Editing a minibinder against an archaeal nicotinamide-nucleotide adenylyltransferase

Target, nicotinamide-nucleotide adenylyltransferase from Archaea: MSGGLFIGRFQPFHLGHLEAVKFILSKEPAVIIAVGSAQYSHTPENPFTAGERVEIIQRTLRGSGIDLTRCSIIPVPDIGEHRLWVSRVISFCPPFKKVYSNNGLVKILFEEAGFDVEPVPFFNRQVYVATEIRKMMATGGGWRTLLHPSAVEYLESIDCERRLAIIMKEAGPDR

Starting binder, the first parent: MFEEYVRILERLLKLHGYKSPFLQRLYDIIKKAYEADGLDEEIDAEGKEAAKEFDDYIMKNVFQ

This is the structural model for those sequences.
Amino acid sequence: MSGGLFIGRFQPFHLGHLEAVKFILSKEPAVIIAVGSAQYSHTPENPFTAGERVEIIQRTLRGSGIDLTRCSIIPVPDIGEHRLWVSRVISFCPPFKKVYSNNGLVKILFEEAGFDVEPVPFFNRQVYVATEIRKMMATGGGWRTLLHPSAVEYLESIDCERRLAIIMKEAGPDR
Amino acid sequence: MFEEYVRILERLLKLHGYKSPFLQRLYDIIKKAYEADGLDEEIDAEGKEAAKEFDDYIMKNVFQ
Repeated sequence: MSGGLFIGRFQPFHLGHLEAVKFILSKEPAVIIAVGSAQYSHTPENPFTAGERVEIIQRTLRGSGIDLTRCSIIPVPDIGEHRLWVSRVISFCPPFKKVYSNNGLVKILFEEAGFDVEPVPFFNRQVYVATEIRKMMATGGGWRTLLHPSAVEYLESIDCERRLAIIMKEAGPDR
Repeated sequence: MFEEYVRILERLLKLHGYKSPFLQRLYDIIKKAYEADGLDEEIDAEGKEAAKEFDDYIMKNVFQ
């Protein structure tokens, strides 16, 4: 009936995120993956479009044998006021009663709106860091082992290393 | 309007162990505006500016 909410930017969705989804699905009939800041792309913090992020997530879930009928992937654009942001998430998503997040601010905001918030276990937190993955993409580092192979195939097809290298060079240290 | 910001900031300050001068400043301004209840235009305007600054902070930090 209702699912558990998992919200993030997913820039990109990595194997640590997959572990969180598997955990949620062990406790909930469905998971709602809300892709935040959906309006941004081609910046150091948000290099991939919402559509690209959805594709990466879908490939990862399918390649991992997860039943996609249990998954909703919902892009959610930012909005300038926090009370409107929570309401936007609620209105964009299928029904949920529980939020799965380790972010203390997310916990406060959704509890104030009447939702339960539960942490997710996250092994190897130091290995699966989206910021470090993006830096590896920009420099030709070892990012491929941190993502599902089907997501890697997609990311190579859009030449993500060239994109990240250009974005990071244009931004510069002081940009 | 200010009441919701006050509640959230009180919890957030507690989460930070009351060690964020930035959040404390926003809280003090917004609390003052809440208590003034619209009777002082300058205090109300300062509260609205602080609320916008807090909203910018939230949007930077909900995905951290």

Every structure and every effect on binding described here is a computed prediction, not a measurement.

1. Is this binder improved by R7F + D55N? Prediction: It appears not; binding worsens. In the parent, R7 on binder helix 1 forms a salt bridge with target E112. D55 on helix 3 hydrogen-bonds to target H82, including its backbone, despite lying near the like-charged E81. The edits remove both charges, which may weaken these polar anchors, but the variant has no reliable placement and neither edit can be singled out. The parent stays.

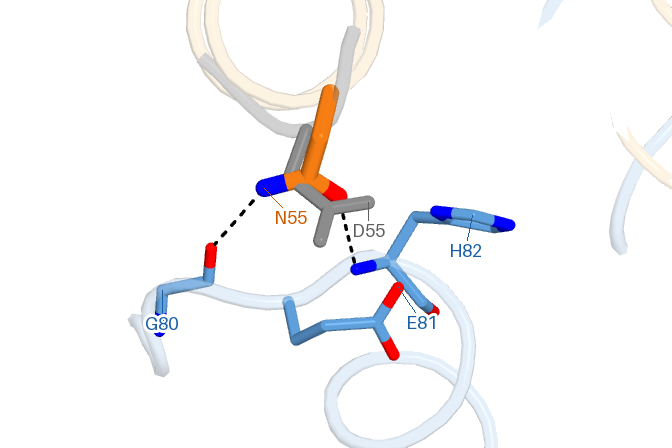
D55N beside target G80, E81 and H82, with the old side chain in gray, the new one in orange and target residues in blue. Each close-up shows one of several predicted models, with close polar atoms joined by dashes; the text goes by what most predictions agree on, which may be fewer bonds.

2. Which direction does the affinity for the target move with I8N + Y57K? Prediction: Sharply downward. Binder I8, on helix 1, nestles against target H82, I108, L109 and E112, whereas Y57 on helix 3 only grazes target L105. The variant cannot be placed with confidence. A polar amide in a largely greasy site is the likelier cause, though the lysine may contribute. Both edits are dropped.

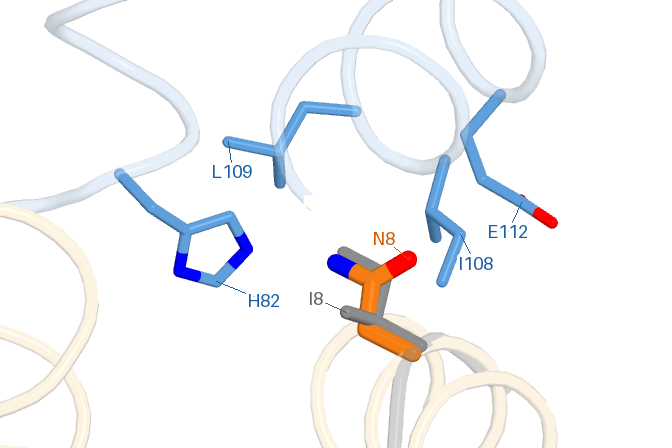
I8N near target H82, I108, L109 and E112, with the variant laid onto the parent's pose.

3. How does R11L alter the way the binder recognises the target? Prediction: Recognition worsens. R11, on helix 1, rests on target I108 and forms salt bridges with E111 and E112. Leucine lies against I108 and E112 but cannot pair with their neighbourhood's negative charge. Binder F54 gains contact with target H82, while I8 loses H82 and I58 loses target L109. The missing salt bridges and looser packing may both matter. R11 stays.

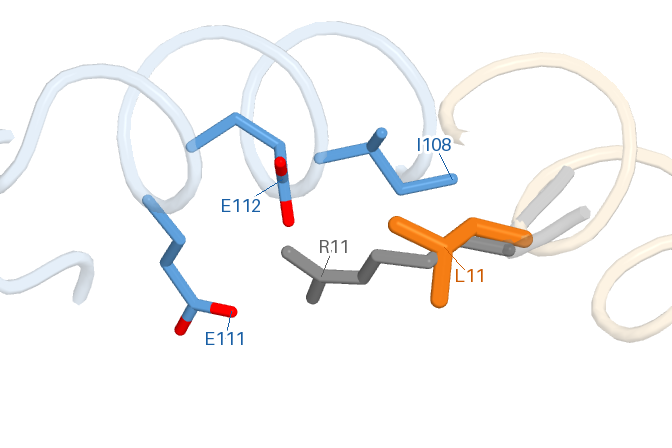
R11L beside target I108, E111 and E112.

4. Is this binder improved by R7H? Prediction: It appears not; binding weakens. The salt bridge from binder R7 to target E112 becomes a hydrogen bond, and neighbouring I8 loses touch with E112. Histidine is shorter and mostly uncharged, so this glutamate probably prefers arginine's long, positive side chain. The parent is unchanged.

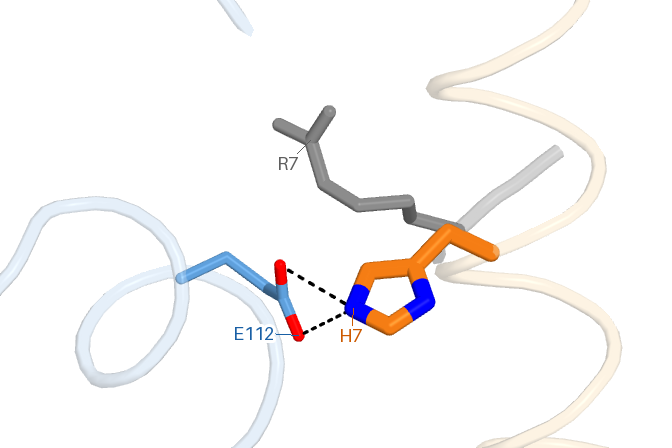
R7H beside target E112.

5. Which direction does the affinity move with I30F + F63Y? Prediction: Upward. Position 30, on helix 2, has no lasting target contact before or after. In the binder's terminal loop, Y63 keeps phenylalanine's packing against target I7, G8, R9, G36 and W85 and adds a hydrogen bond to W85. Binder L15 also reaches target I108 and Y18 reaches G104, while I8 leaves E112. The new hydroxyl is a plausible contributor, but this pair cannot separate the edits. Both enter the new parent.

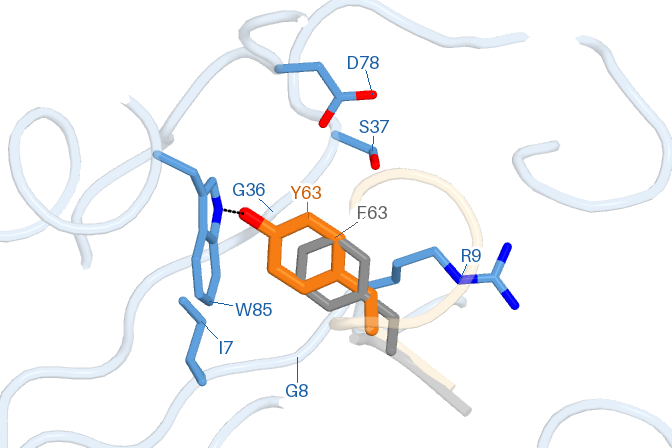
F63Y among target I7, G8, R9, G36, S37, D78 and W85.

6. How does L15M + V62L alter recognition of the target? Prediction: Recognition worsens. On helix 1, M15 touches target G104 and I108 just as leucine did. In the terminal loop, L62 keeps target W85 and L105 and adds a backbone hydrogen bond to N103, but loses V106. Binder F54 gains target H82, while Y18, I58 and M59 lose G104, L109 and W85 respectively. Leucine's shape may fit less well at 62, although methionine could share the blame. Neither edit is kept.

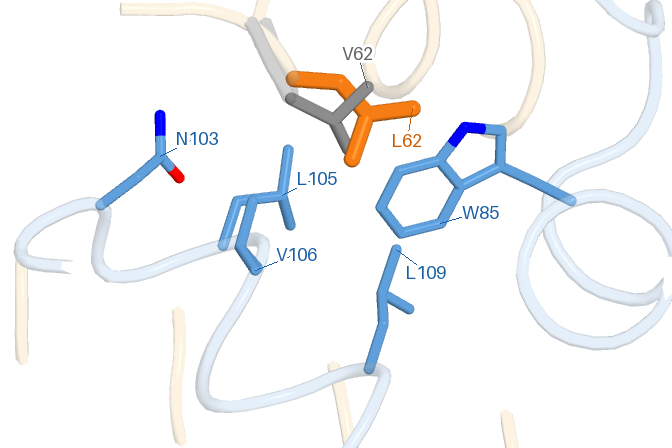
V62L among target W85, N103, L105, V106 and L109.

7. Is this binder improved by Y5E? Prediction: It appears so. Y5, on helix 1, simply leans on target H82. Glutamate keeps that contact, adds a hydrogen bond to H82 and forms a salt bridge with target R83. Binder D55 now packs against H82, while E4 loses its packing on R83. An acid plausibly suits this histidine and arginine better than an aromatic ring does. Y5E is carried forward.

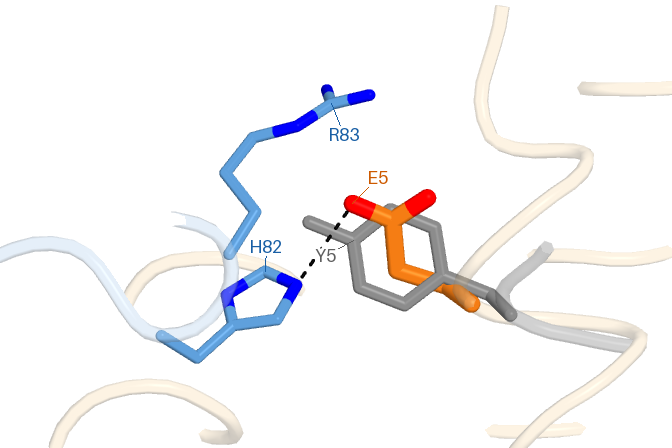
Y5E beside target H82 and R83.

8. Which direction does the affinity move with F54K? Prediction: Steeply downward. F54, on helix 3, lies against target H82. Lysine still touches H82 and even hydrogen-bonds to it, but binder E5 loses its salt bridge with target R83, and I8 and L15 lose target L109 and I108. The ring may support the surrounding packing in a way that a flexible, charged chain cannot. F54 stays.

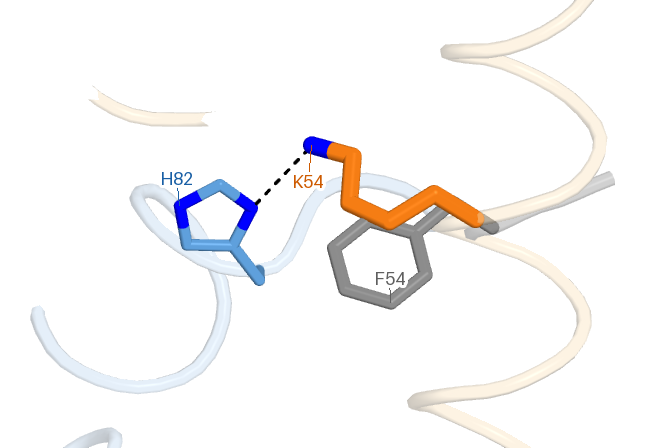
F54K beside target H82.

9. How does E5D alter recognition of the target? Prediction: Recognition is essentially unchanged. Aspartate is a carbon shorter and holds none of glutamate's contacts with target H82 and R83. The contacts do not explain why this costs so little, and they suggest that direct bonds were not the whole benefit of Y5E. Keeping a negative charge nearby, or being rid of tyrosine, may be enough. The parent retains E5.

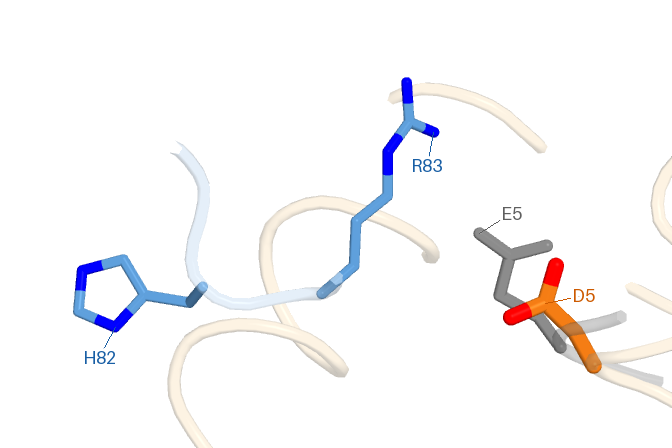
E5D near target H82 and R83.

10. Is this binder improved by E4Q? Prediction: It appears not; little changes. In this parent, E4 on helix 1 only brushes target R83, and glutamine does the same. A charge so loosely engaged seems to contribute little. The edit is not adopted.

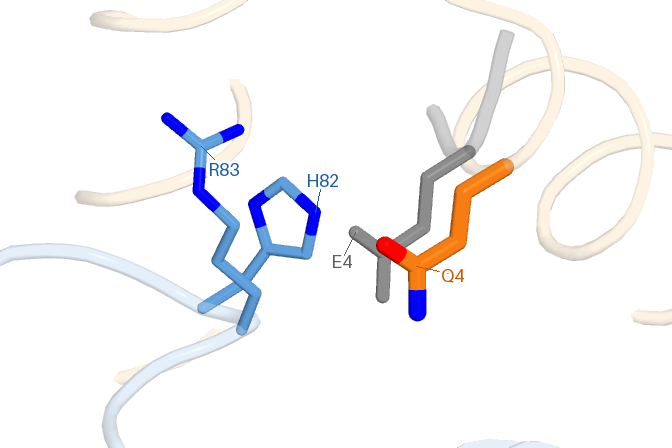
E4Q near target H82 and R83.

11. Which direction does the affinity move with I8D? Prediction: Far downward. Binder I8 packs against target L109 in the parent, and with aspartate no dependable pose emerges. Burying a charge against leucine is costly, and the nearby target E112 may repel it too. Together with the variant carrying I8N, this suggests that position 8 needs a hydrophobic side chain. I8 stays.

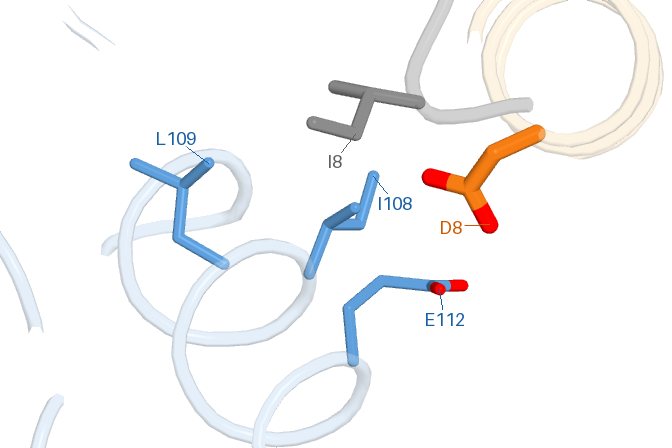
I8D near target I108, L109 and E112, with the variant laid onto the parent's pose.

12. How does I58N alter recognition of the target? Prediction: Recognition worsens greatly. I58, on helix 3, sits against target H82 and L105, whereas asparagine finds no stable contact and the binder shifts position. Binder R11 loses its salt bridge with target E112, L15 loses I108, and Y18 loses a hydrogen bond to the G104 backbone. The nonpolar isoleucine probably helps seat the whole binder, and it remains in the parent.

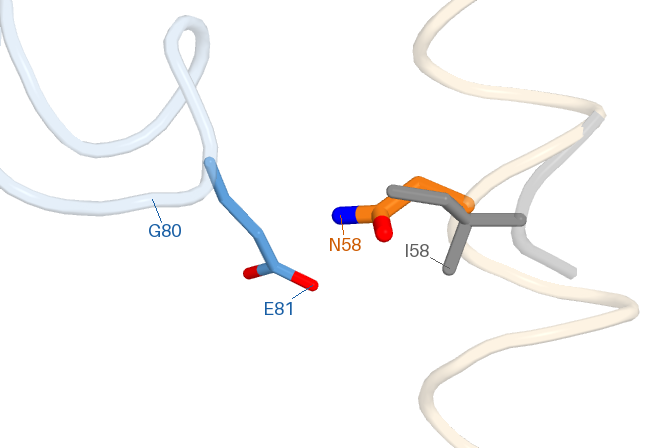
I58N near target G80 and E81, with the parent binder laid onto the new pose.

13. Is this binder improved by L12N? Prediction: It appears not; binding becomes much worse. L12, on helix 1, covers target L105 and I108. With asparagine, the binder has no trustworthy placement. Those hydrocarbon side chains offer an amide no hydrogen-bond partner, which likely explains the loss. L12 is retained.

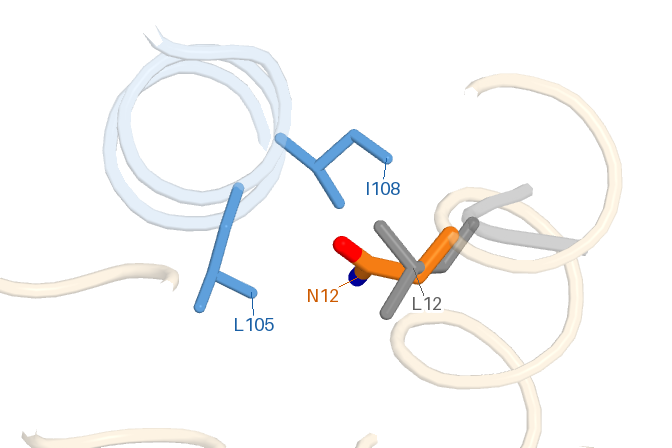
L12N near target L105 and I108, with the variant laid onto the parent's pose.

14. Which direction does the affinity move with R11L, now made on the parent carrying Y5E + I30F + F63Y? Prediction: Nowhere; it stays about where it was. As in variant 3, leucine gives up the salt bridges with target E111 and E112 and packs on I108 and E112. Binder Y18 also loses its contacts with target G104 and L105. The contacts leave the milder outcome unexplained, but the value of R11 seems to depend on the rest of the binder. The parent keeps arginine.

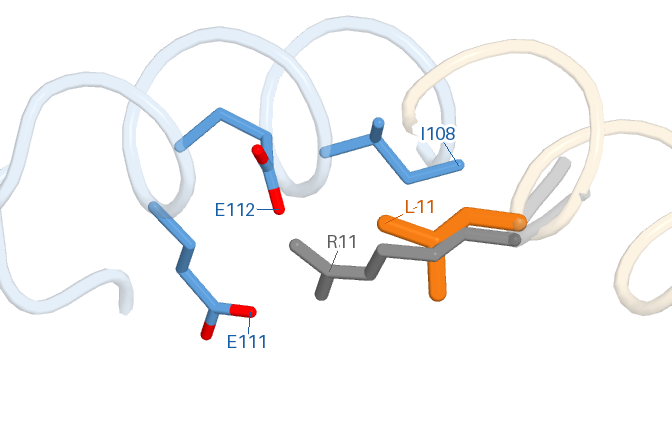
R11L beside target I108, E111 and E112.

15. How does V62I alter recognition of the target? Prediction: Recognition improves. Isoleucine preserves valine's packing on target W85, L105 and V106 and adds a backbone hydrogen bond to N103. Binder Y63 now reaches target S37, although L15 loses I108 and Y18 loses G104. Leucine in variant 6 also made the N103 bond, but let go of V106. Isoleucine may fill the site better by adding a carbon while keeping valine's branching close to the backbone. V62I joins the parent.

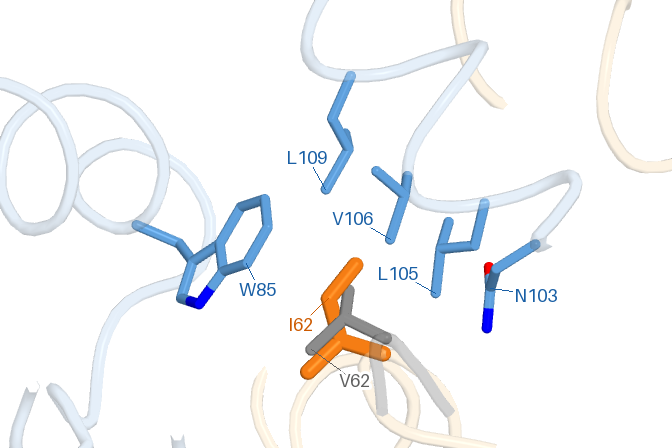
V62I among target W85, N103, L105, V106 and L109.

16. Is this binder improved by E5K + I58A? Prediction: It appears not; binding worsens. K5 still hydrogen-bonds to target H82 but loses the packing there and the salt bridge with R83. A58 only skims target H82 and L105 and misses L109. Binder E4 takes over pairing with R83 but also nears the like-charged target E112, while I8 loses L109, R11 its E112 salt bridge, and D55 its contact with G80. Either the reversed charge or the smaller side chain could be responsible. Both edits are discarded.

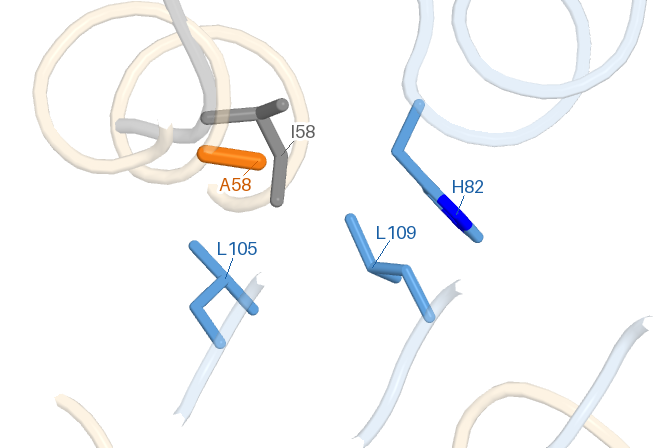
I58A beside target H82, L105 and L109.

17. Which direction does the affinity move with Y63F? Prediction: Downward. The binder's ring still lies against target I7, G8, R9, G36 and W85, but the hydrogen bond to W85 and the contact with S37 disappear. This reversal isolates the hydroxyl and supports the view that it helped in variant 5, without settling what I30F does. Y63 stays.

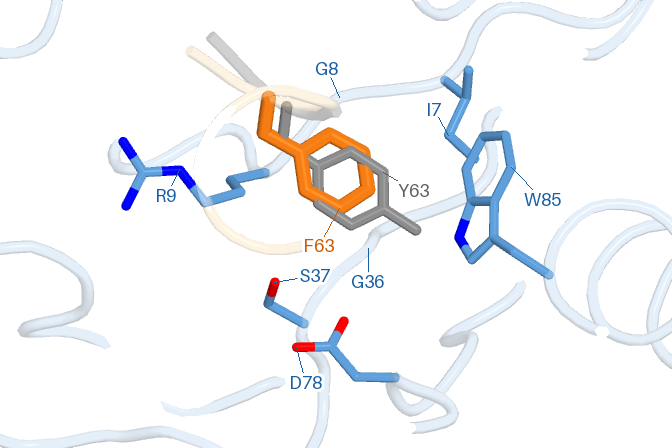
Y63F among target I7, G8, R9, G36, S37, D78 and W85.

18. How does K48E + A51S alter recognition of the target? Prediction: Recognition is about the same. Both positions lie on helix 3. K48 has no persistent target contact, and glutamate only just reaches target R83. A51 grazes target H82, and serine grazes both H82 and R83. These positions seem too peripheral for the edits to matter much, and the parent stands.

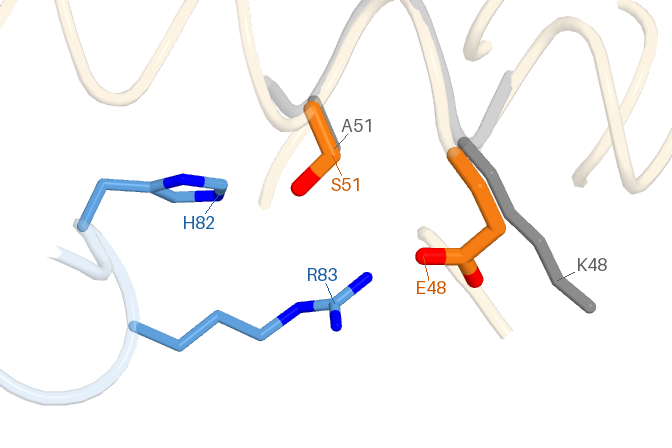
K48E + A51S near target H82 and R83.

19. Is this binder improved by E5A + F54L? Prediction: It appears not; binding falls off badly. Alanine loses all of binder E5's contacts with target H82 and R83, while L54 still touches H82. Since E5D lost the same contacts at little cost, suspicion falls on the missing negative charge, the missing aromatic ring, or both. The pair cannot distinguish these explanations, and neither edit is kept.

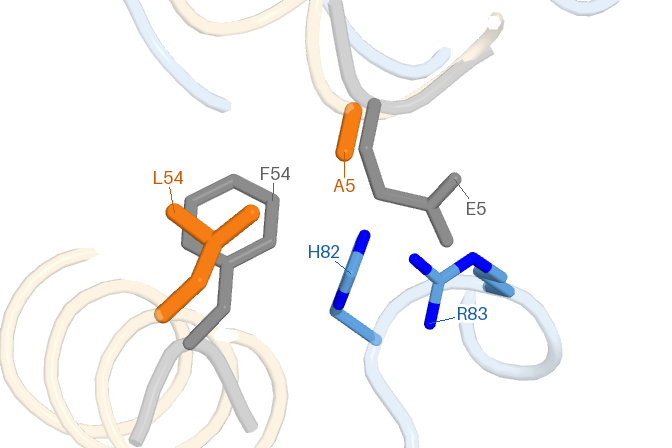
E5A + F54L near target H82 and R83.

The best design overall is variant 15, which carries Y5E + I30F + V62I + F63Y and is predicted to bind far better than the starting binder, with a confidently modelled interface.

Final binder: MFEEEVRILERLLKLHGYKSPFLQRLYDIFKKAYEADGLDEEIDAEGKEAAKEFDDYIMKNIYQ

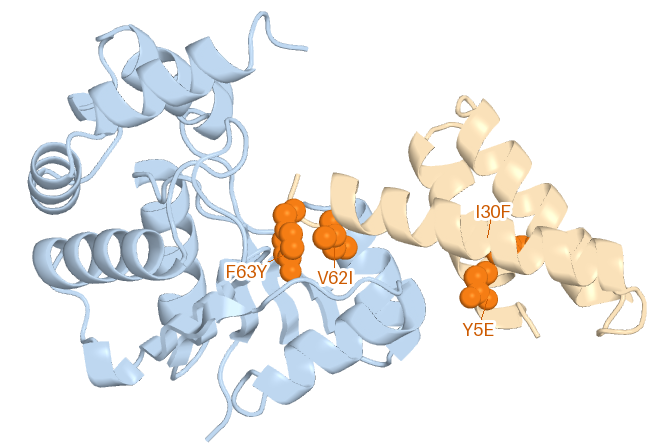
The whole final complex, with the target in pale blue, the binder in pale orange and the side chains that differ from the start as orange spheres.

For this target, the predictions favor a hydrophobic centre. Binder I8, L12 and I58 cover target L105, I108 and L109, and every variant that put a polar or charged side chain at one of these positions fared much worse. They also favor keeping the aromatic F54 against target H82, where lysine was very costly despite its extra hydrogen bond.

In the terminal loop, the predictions favor isoleucine at binder position 62, against target W85, L105 and V106, and tyrosine at 63, which lies along target I7, G8, R9, G36 and S37 and hydrogen-bonds to W85. The backbone of binder N61, I62 and Q64 bonds to target N103. Phenylalanine at 63 does less well, and leucine at 62 is doubtful, having been tried only alongside L15M.

Around the edge, the predictions favor complementary charges: arginine at binder position 7 for target E112, and an acid at 5 near target H82 and R83, where glutamate and aspartate perform alike. R11, facing target E111 and E112, is worth keeping, though it mattered in only one of the parents tested. D55 hydrogen-bonds to target H82 but was never edited alone. The edits at 4, 48 and 51 made little difference, and the role of F30 is unresolved. Above all, the predictions argue against trading snug nonpolar packing for polar groups.